# Side-chain substitutions in a minibinder against an IS110 family transposase

The starting design was an 85-residue minibinder that lay with its β-strands and a long loop against the target, an IS110 family transposase, or possibly one domain of it. All structures and outcomes described here were computed, and none was measured.

Target sequence: MKHSIRCGIDIAKLVFQIHGVNANSGETTMVKKLARGEMLRYFANKPPMLIGIEACGGAHYWARELTKLGHTVKLMTPQYVTPYRRGGKNDANDAEAICEALA

Starting binder sequence: QVIYEYEISDLDKAIVKKIRERLRGTRAETATLEVDGYKVDARRISENIFKVTYEKDGYIYEFNVVVDDDKIDPPYRKRVRKAPQ

The binder's Asn64, Tyr76 and Arg77 hydrogen-bonded to Asn45 in a target loop, while its Tyr6 and Tyr4 rested on that loop's Pro47 and Pro48. On the target's helices, binder Ile49 covered Leu40 and Leu69, binder Ser46 hydrogen-bonded to Glu65, and binder Asp69 and Asp73 formed salt bridges with Arg41.

Each variant was made from the baseline, the best design up to that point, and compared with it. All substitutions were in the binder.

## V66F, D68N and D73A

Val66, in strand 5, grazed target Arg41 and Ala44. In the long loop, Asp68 had no steady contact and Asp73 paired with target Arg41. With these substitutions in place, the binder was predicted to bind worse. It could not be placed with confidence, but removing acidic groups near an arginine may have contributed.

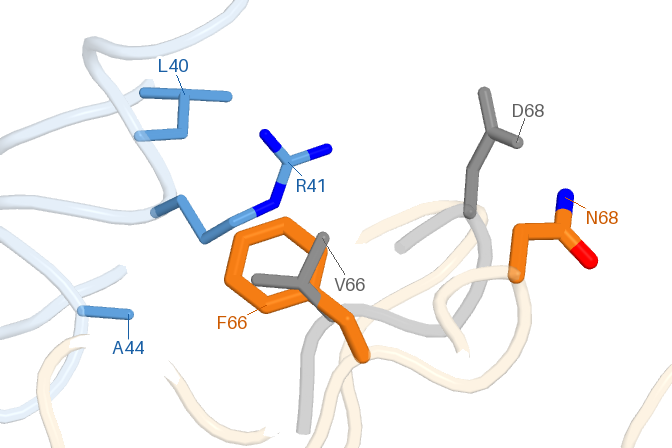
V66F and D68N near target Leu40, Arg41 and Ala44, with old side chains gray, new ones orange and target residues blue. Only one of the repeated predictions is pictured each time, with dashes for its possible hydrogen bonds; some don't hold up in repeat predictions, and the text doesn't count them.

## Y6V, N64W and V66S

Tyr6, in strand 1, rested on target Pro47. In strand 5, Asn64 hydrogen-bonded to the backbone of target Ala44 and packed against Ala44 and Leu69, with Val66 nearby. Predicted affinity stood far below the baseline's, and no reliable pose emerged. Tryptophan may have been too bulky to replace the compact amide.

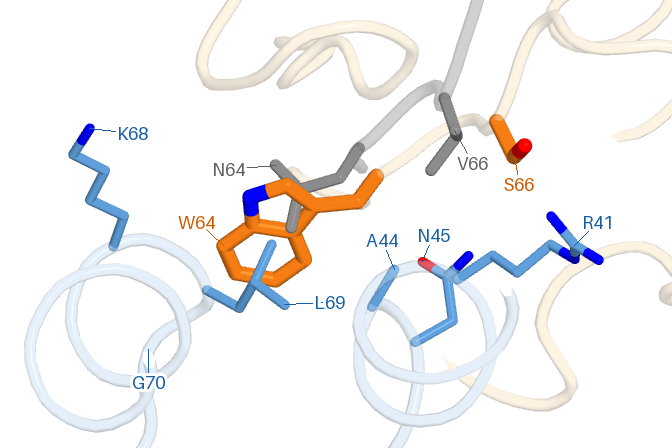
N64W and V66S near target Arg41, Ala44, Asn45 and Leu69.

## F63P, V66R and Y76W

Phe63, in strand 5, brushed target Asn45, Val66 lay by target Arg41, and the loop's Tyr76 hydrogen-bonded to Asn45. For predicted binding, the set was strongly detrimental, and the pose was uncertain. Proline may have disrupted the strand, and the new arginine may have repelled the target's.

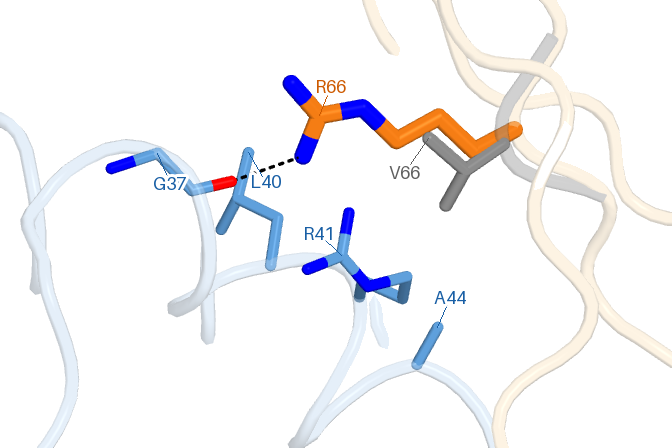
V66R near target Gly37, Leu40, Arg41 and Ala44.

## Y4L, N64V and D69P

Tyr4, in strand 1, lay on target Pro48, Asn64 bonded to target Ala44, and the loop's Asp69 paired with target Arg41. This variant performed far worse than the baseline in the prediction, without a dependable pose. Valine cannot make a side-chain hydrogen bond, nor proline a salt bridge, and either loss could have mattered.

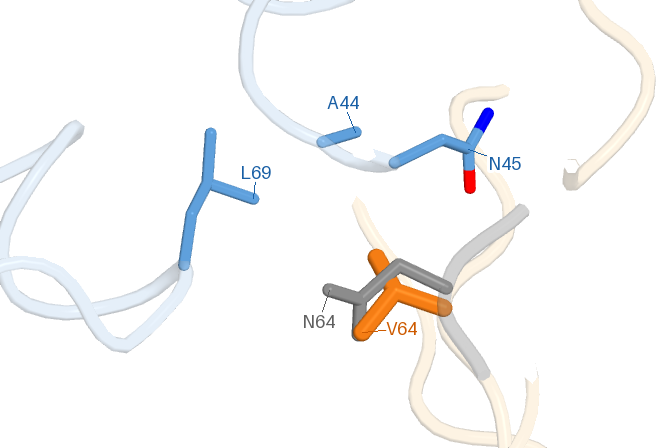
N64V near target Ala44, Asn45 and Leu69.

## Y4W, I45F and V66I

Tyr4 covered target Pro48, while Ile45, in strand 3, only skimmed target Lys68 and Leu69, as Val66 did target Arg41 and Ala44. With larger residues here, the binder was expected to bind worse.

Trp4 retained its proline contact, Phe45 packed against target Lys68 and Leu69, and Ile66 reached target Arg41. However, binder Ile49 left Leu69, suggesting that the added bulk had displaced existing packing.

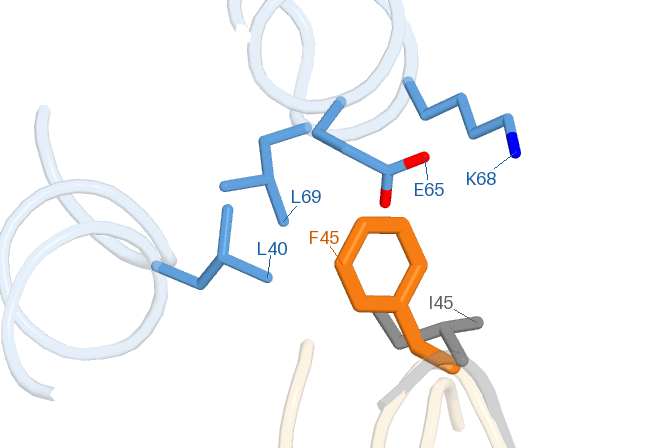
I45F near target Glu65, Lys68 and Leu69, with the old binder laid onto the new pose.

## I49T, D73N and R77F

Ile49, in strand 4, covered target Leu40 and Leu69, and Asp73 paired with target Arg41. Arg77, in strand 6, made a backbone-to-backbone hydrogen bond with target Asn45. Computed affinity fell below the baseline's.

Phe77 lay along target Asn45, Lys46 and Pro47, but without that bond. The smaller, polar Thr49 hardly reached Leu69, and neutral Asn73 lost the salt bridge. These losses probably outweighed the ring's packing.

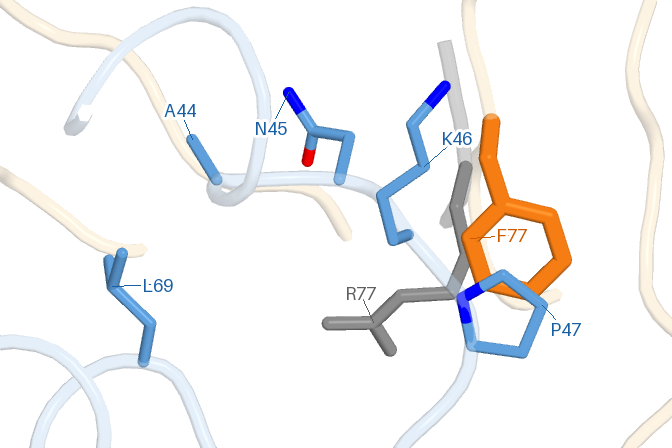
R77F near target Asn45, Lys46 and Pro47.

## I45D, S46N and Y76Q

In strand 3, Ile45 skimmed target Lys68 and Leu69, and Ser46 hydrogen-bonded to target Glu65. Tyr76 bonded to target Asn45. The substitutions were predicted to be highly detrimental, and the binder's position was unresolved. A carboxylate near the target's leucine and glutamate may have been unfavorable.

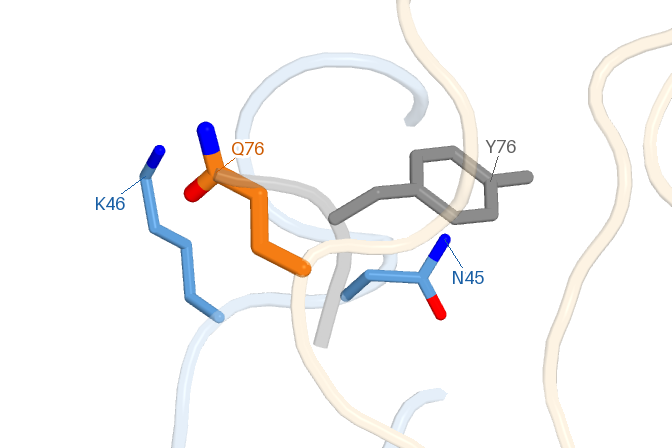
Y76Q near target Asn45 and Lys46.

## S46Y, N64W and R77E

Ser46, Asn64 and Arg77 hydrogen-bonded to target Glu65, Ala44 and Asn45, respectively. In the model, this variant performed far worse than the baseline and had no trustworthy pose. Large rings in place of small polar side chains may have held the surfaces apart.

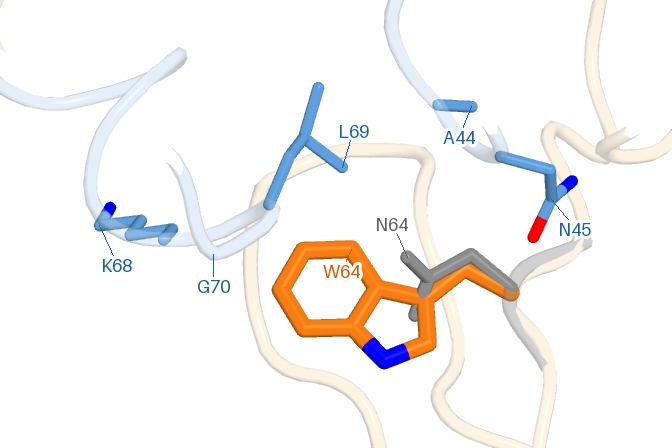
N64W near target Ala44, Asn45 and Leu69, with the variant laid onto the earlier design's pose.

## I19V, Y76I and R77H

Ile19, in helix 1, had no steady target contact, whereas Tyr76 and Arg77 both bonded to target Asn45. With these substitutions, the binder was predicted to bind about as well as the baseline, which was retained.

Ile76 only brushed Asn45, but His77 bonded to its backbone and packed along it and target Lys46 and Pro47. Binder Asp68 replaced Asp69 as a partner of target Arg41. Gains and losses apparently balanced.

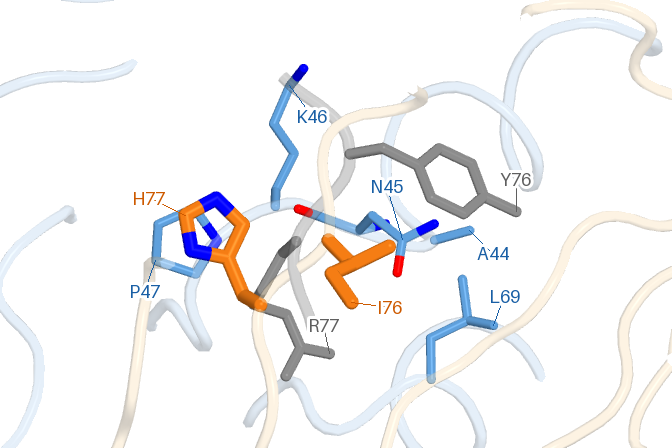
R77H and Y76I near target Asn45, Lys46 and Pro47.

## Y4R, I45P and Y76H

Tyr4 rested on target Pro48, Ile45 skimmed target Lys68 and Leu69, and Tyr76 bonded to target Asn45. Modelled affinity stood below the baseline's.

His76 preserved the tyrosine's interactions, but Arg4 made no steady contact and Pro45 only grazed Lys68. Likely costs were the loss of an aromatic face against Pro48 and a proline within a strand.

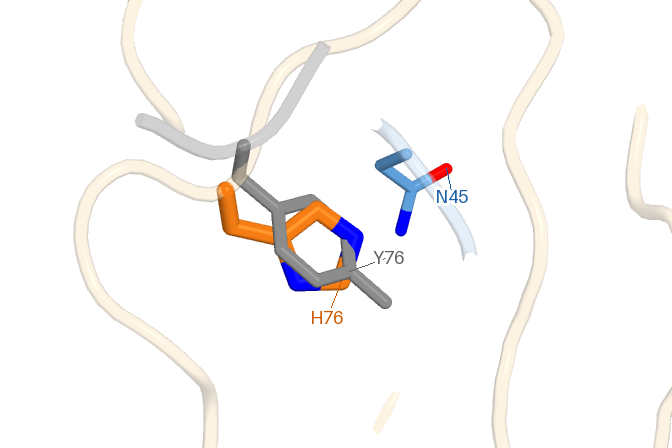
Y76H beside target Asn45.

## K51R, P75E and R77W

Lys51, in strand 4, had no steady contact, the loop's Pro75 brushed target Asn45 and Lys46, and Arg77 bonded to the Asn45 backbone. For predicted binding, the combination was strongly beneficial, and it became the baseline.

Arg51 hydrogen-bonded to the backbone of target Lys68. Glu75 bonded to Lys46 through its own backbone, which, unlike proline's, has an NH group. Trp77 kept the backbone bond and laid its broad ring against target Lys46 and Pro47, while binder Asp73 now paired with Lys46. Each substitution added contact, so none could be credited alone.

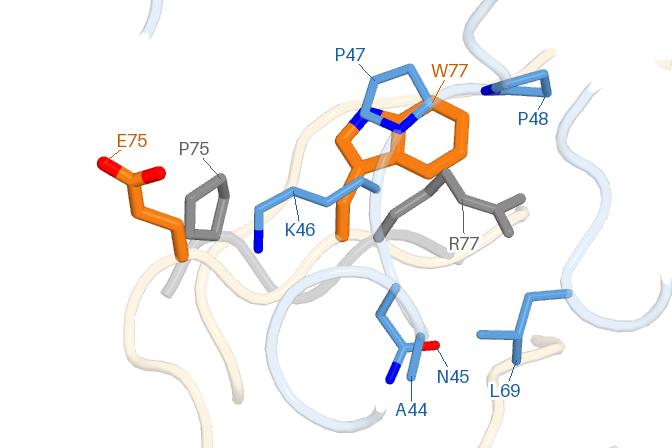
R77W and P75E near target Asn45, Lys46, Pro47 and Pro48.

## R51V, N64M and K71E

Arg51 and Asn64 bonded to the backbone at target Lys68 and Ala44, respectively, and the loop's Lys71 lay against target Arg41. The variant was computed to perform far worse than the new baseline.

Val51 lost contact, and Met64 preserved the packing but not the side-chain hydrogen bond. Glu71 touched Arg41 without forming a salt bridge. Losing the bonds to the target backbone was the likeliest cost.

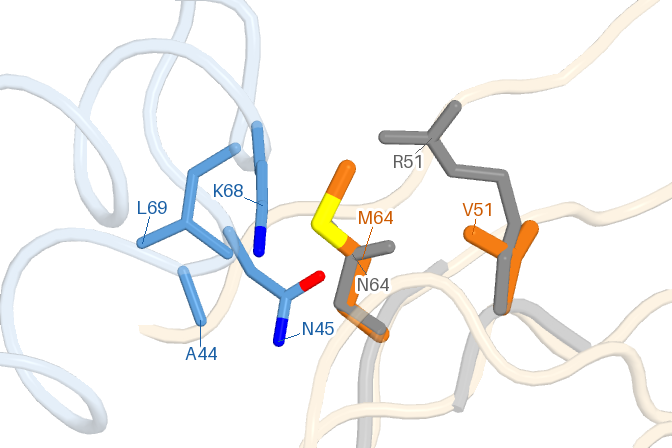
N64M and R51V near target Ala44, Asn45, Lys68 and Leu69.

## F63W, D73E and Y76R

Phe63 brushed target Asn45, Asp73 paired with target Lys46, and Tyr76 packed against Asn45. With these substitutions in place, the binder was expected to bind worse.

Trp63 and Arg76 both contacted Asn45, and the longer Glu73 paired with target Arg41 instead. That switch, or the added positive charge near Lys46, may have been responsible.

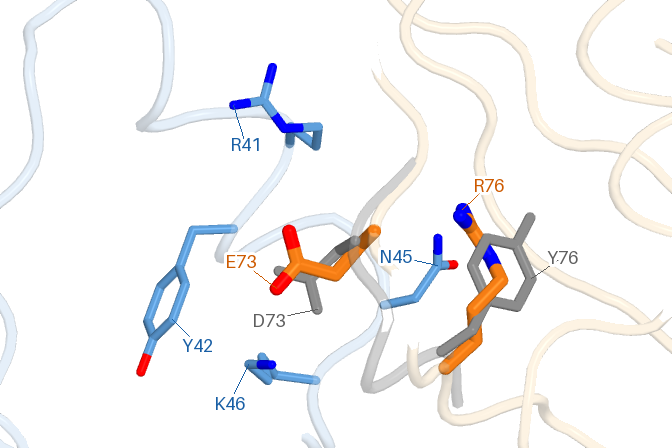
D73E and Y76R near target Arg41, Tyr42, Asn45 and Lys46.

## D41E, I72P and R79K

Asp41 in strand 3 and Arg79 in strand 6 had no steady contacts, and the loop's Ile72 only grazed target Arg41. Predicted affinity dropped far below the baseline's.

None of the new residues held a contact. Binder Val66 left target Leu40, binder Lys71 left Arg41, and binder Glu75 exchanged its backbone bond to target Lys46 for a salt bridge. Proline may have reshaped the loop.

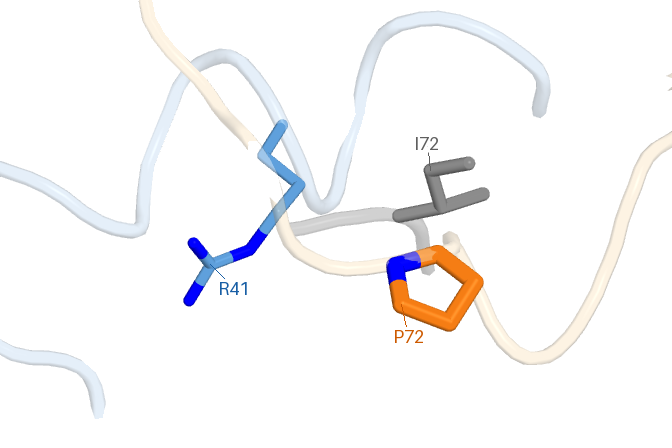
I72P near target Arg41.

## D73S, E75L and Y76I

Asp73 paired with target Lys46, Glu75 bonded to it through the backbone, and Tyr76 lay against target Asn45. The effect on modelled binding was severely detrimental.

Ile76 maintained the packing, but Ser73 and Leu75 made no steady contacts. Stripping the acidic groups from around Lys46 probably loosened the loop's hold.

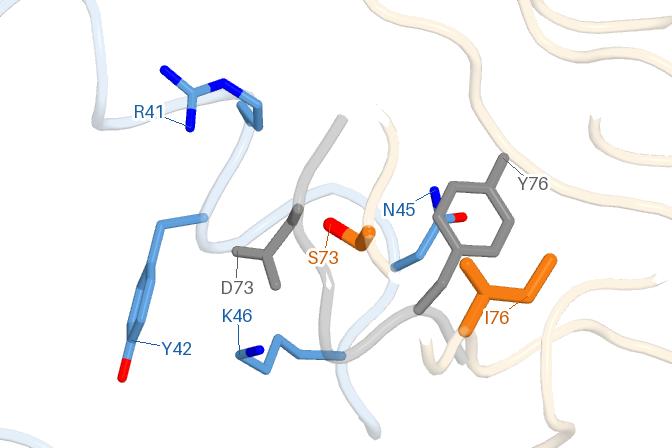
D73S and Y76I near target Arg41, Tyr42, Asn45 and Lys46.

## R51K, N64Q and E75Q

Arg51, Asn64 and Glu75 hydrogen-bonded to target Lys68, Ala44 and Lys46, respectively. This chemically conservative variant performed worse than the baseline in the prediction.

All of those bonds disappeared, although Gln64 kept its backbone bond to target Asn45. Similar chemistry apparently could not replace the reach of arginine, the short amide of asparagine or the charge of glutamate.

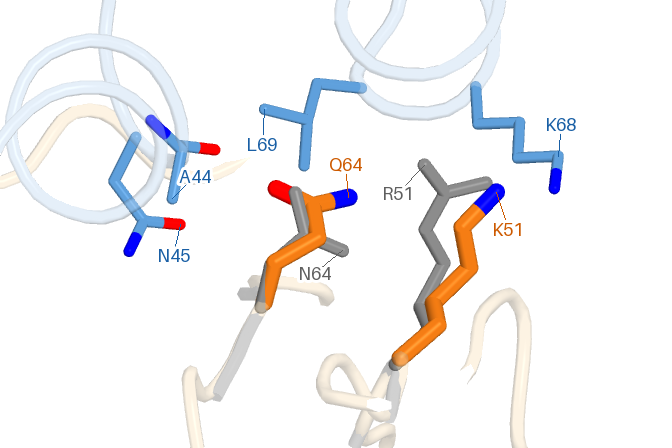
N64Q and R51K near target Ala44, Asn45, Lys68 and Leu69.

## I3R, D12T and Y76I

Ile3 in strand 1 and Asp12 in helix 1 had no steady contacts, and Tyr76 lay against target Asn45. With these substitutions, the binder was predicted to bind better, and they were carried forward.

Arg3 and Thr12 remained out of contact. Ile76 packed against Asn45, now joined by binder Phe63, while Glu75 traded its backbone bond to target Lys46 for packing. These contacts did not clearly explain the gain, and Y76I had also appeared in neutral and detrimental sets.

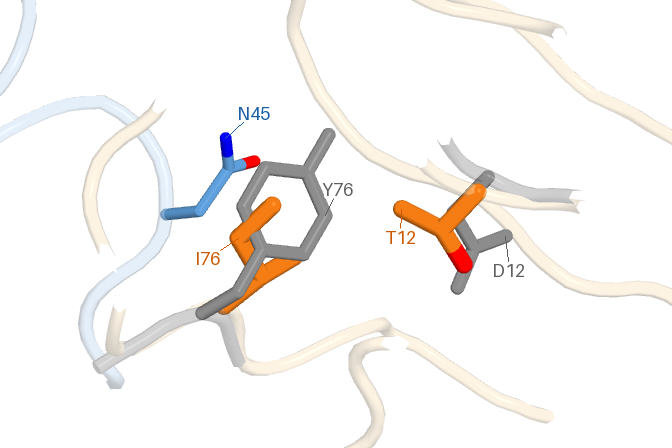
Y76I and D12T, with target Asn45 shown.

## The final design and the target's preferences

The best design carried I3R, D12T, K51R, P75E, Y76I and R77W. It was predicted to bind far better than the starting design, with a confidently modelled interface.

Final binder sequence: QVRYEYEISDLTKAIVKKIRERLRGTRAETATLEVDGYKVDARRISENIFRVTYEKDGYIYEFNVVVDDDKIDPEIWKRVRKAPQ

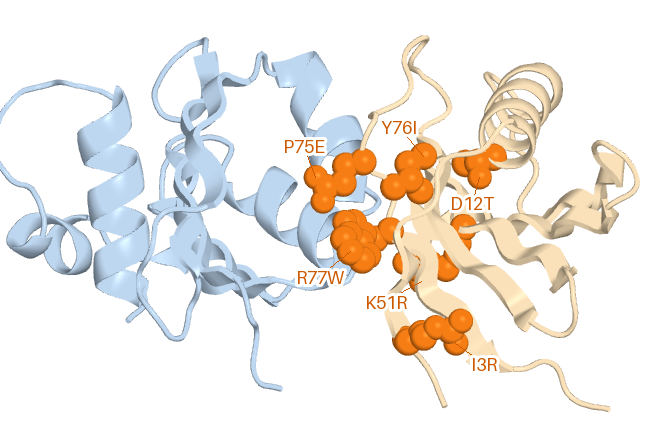
The final complex, with the target pale blue, the binder pale orange and side chains that differ from the start as orange spheres.

Because substitutions always came in groups, the preferences at individual positions were inferences. The predictions favored hydrogen bonds to the target backbone, from binder Asn64 to Ala44, Arg51 to Lys68 and Trp77 to Asn45. Every variant that replaced Asn64 or Arg51 fared worse, even with glutamine or lysine.

They also favored aromatic binder residues at positions 4 and 77 against target Pro47 and Pro48, hydrophobic Ile49 and Val66 by target Leu40, and a small hydrogen-bonding Ser46 opposite target Glu65. Acidic residues at binder positions 69, 73 and 75 suited the target's basic Arg41 and Lys46, while position 76 accepted tyrosine or isoleucine.

The predictions argued against introducing proline into the binder's contact strands or long loop, adding bulk at its positions 45, 46, 64 and 66, and removing the acidic groups that faced the target's positive charges.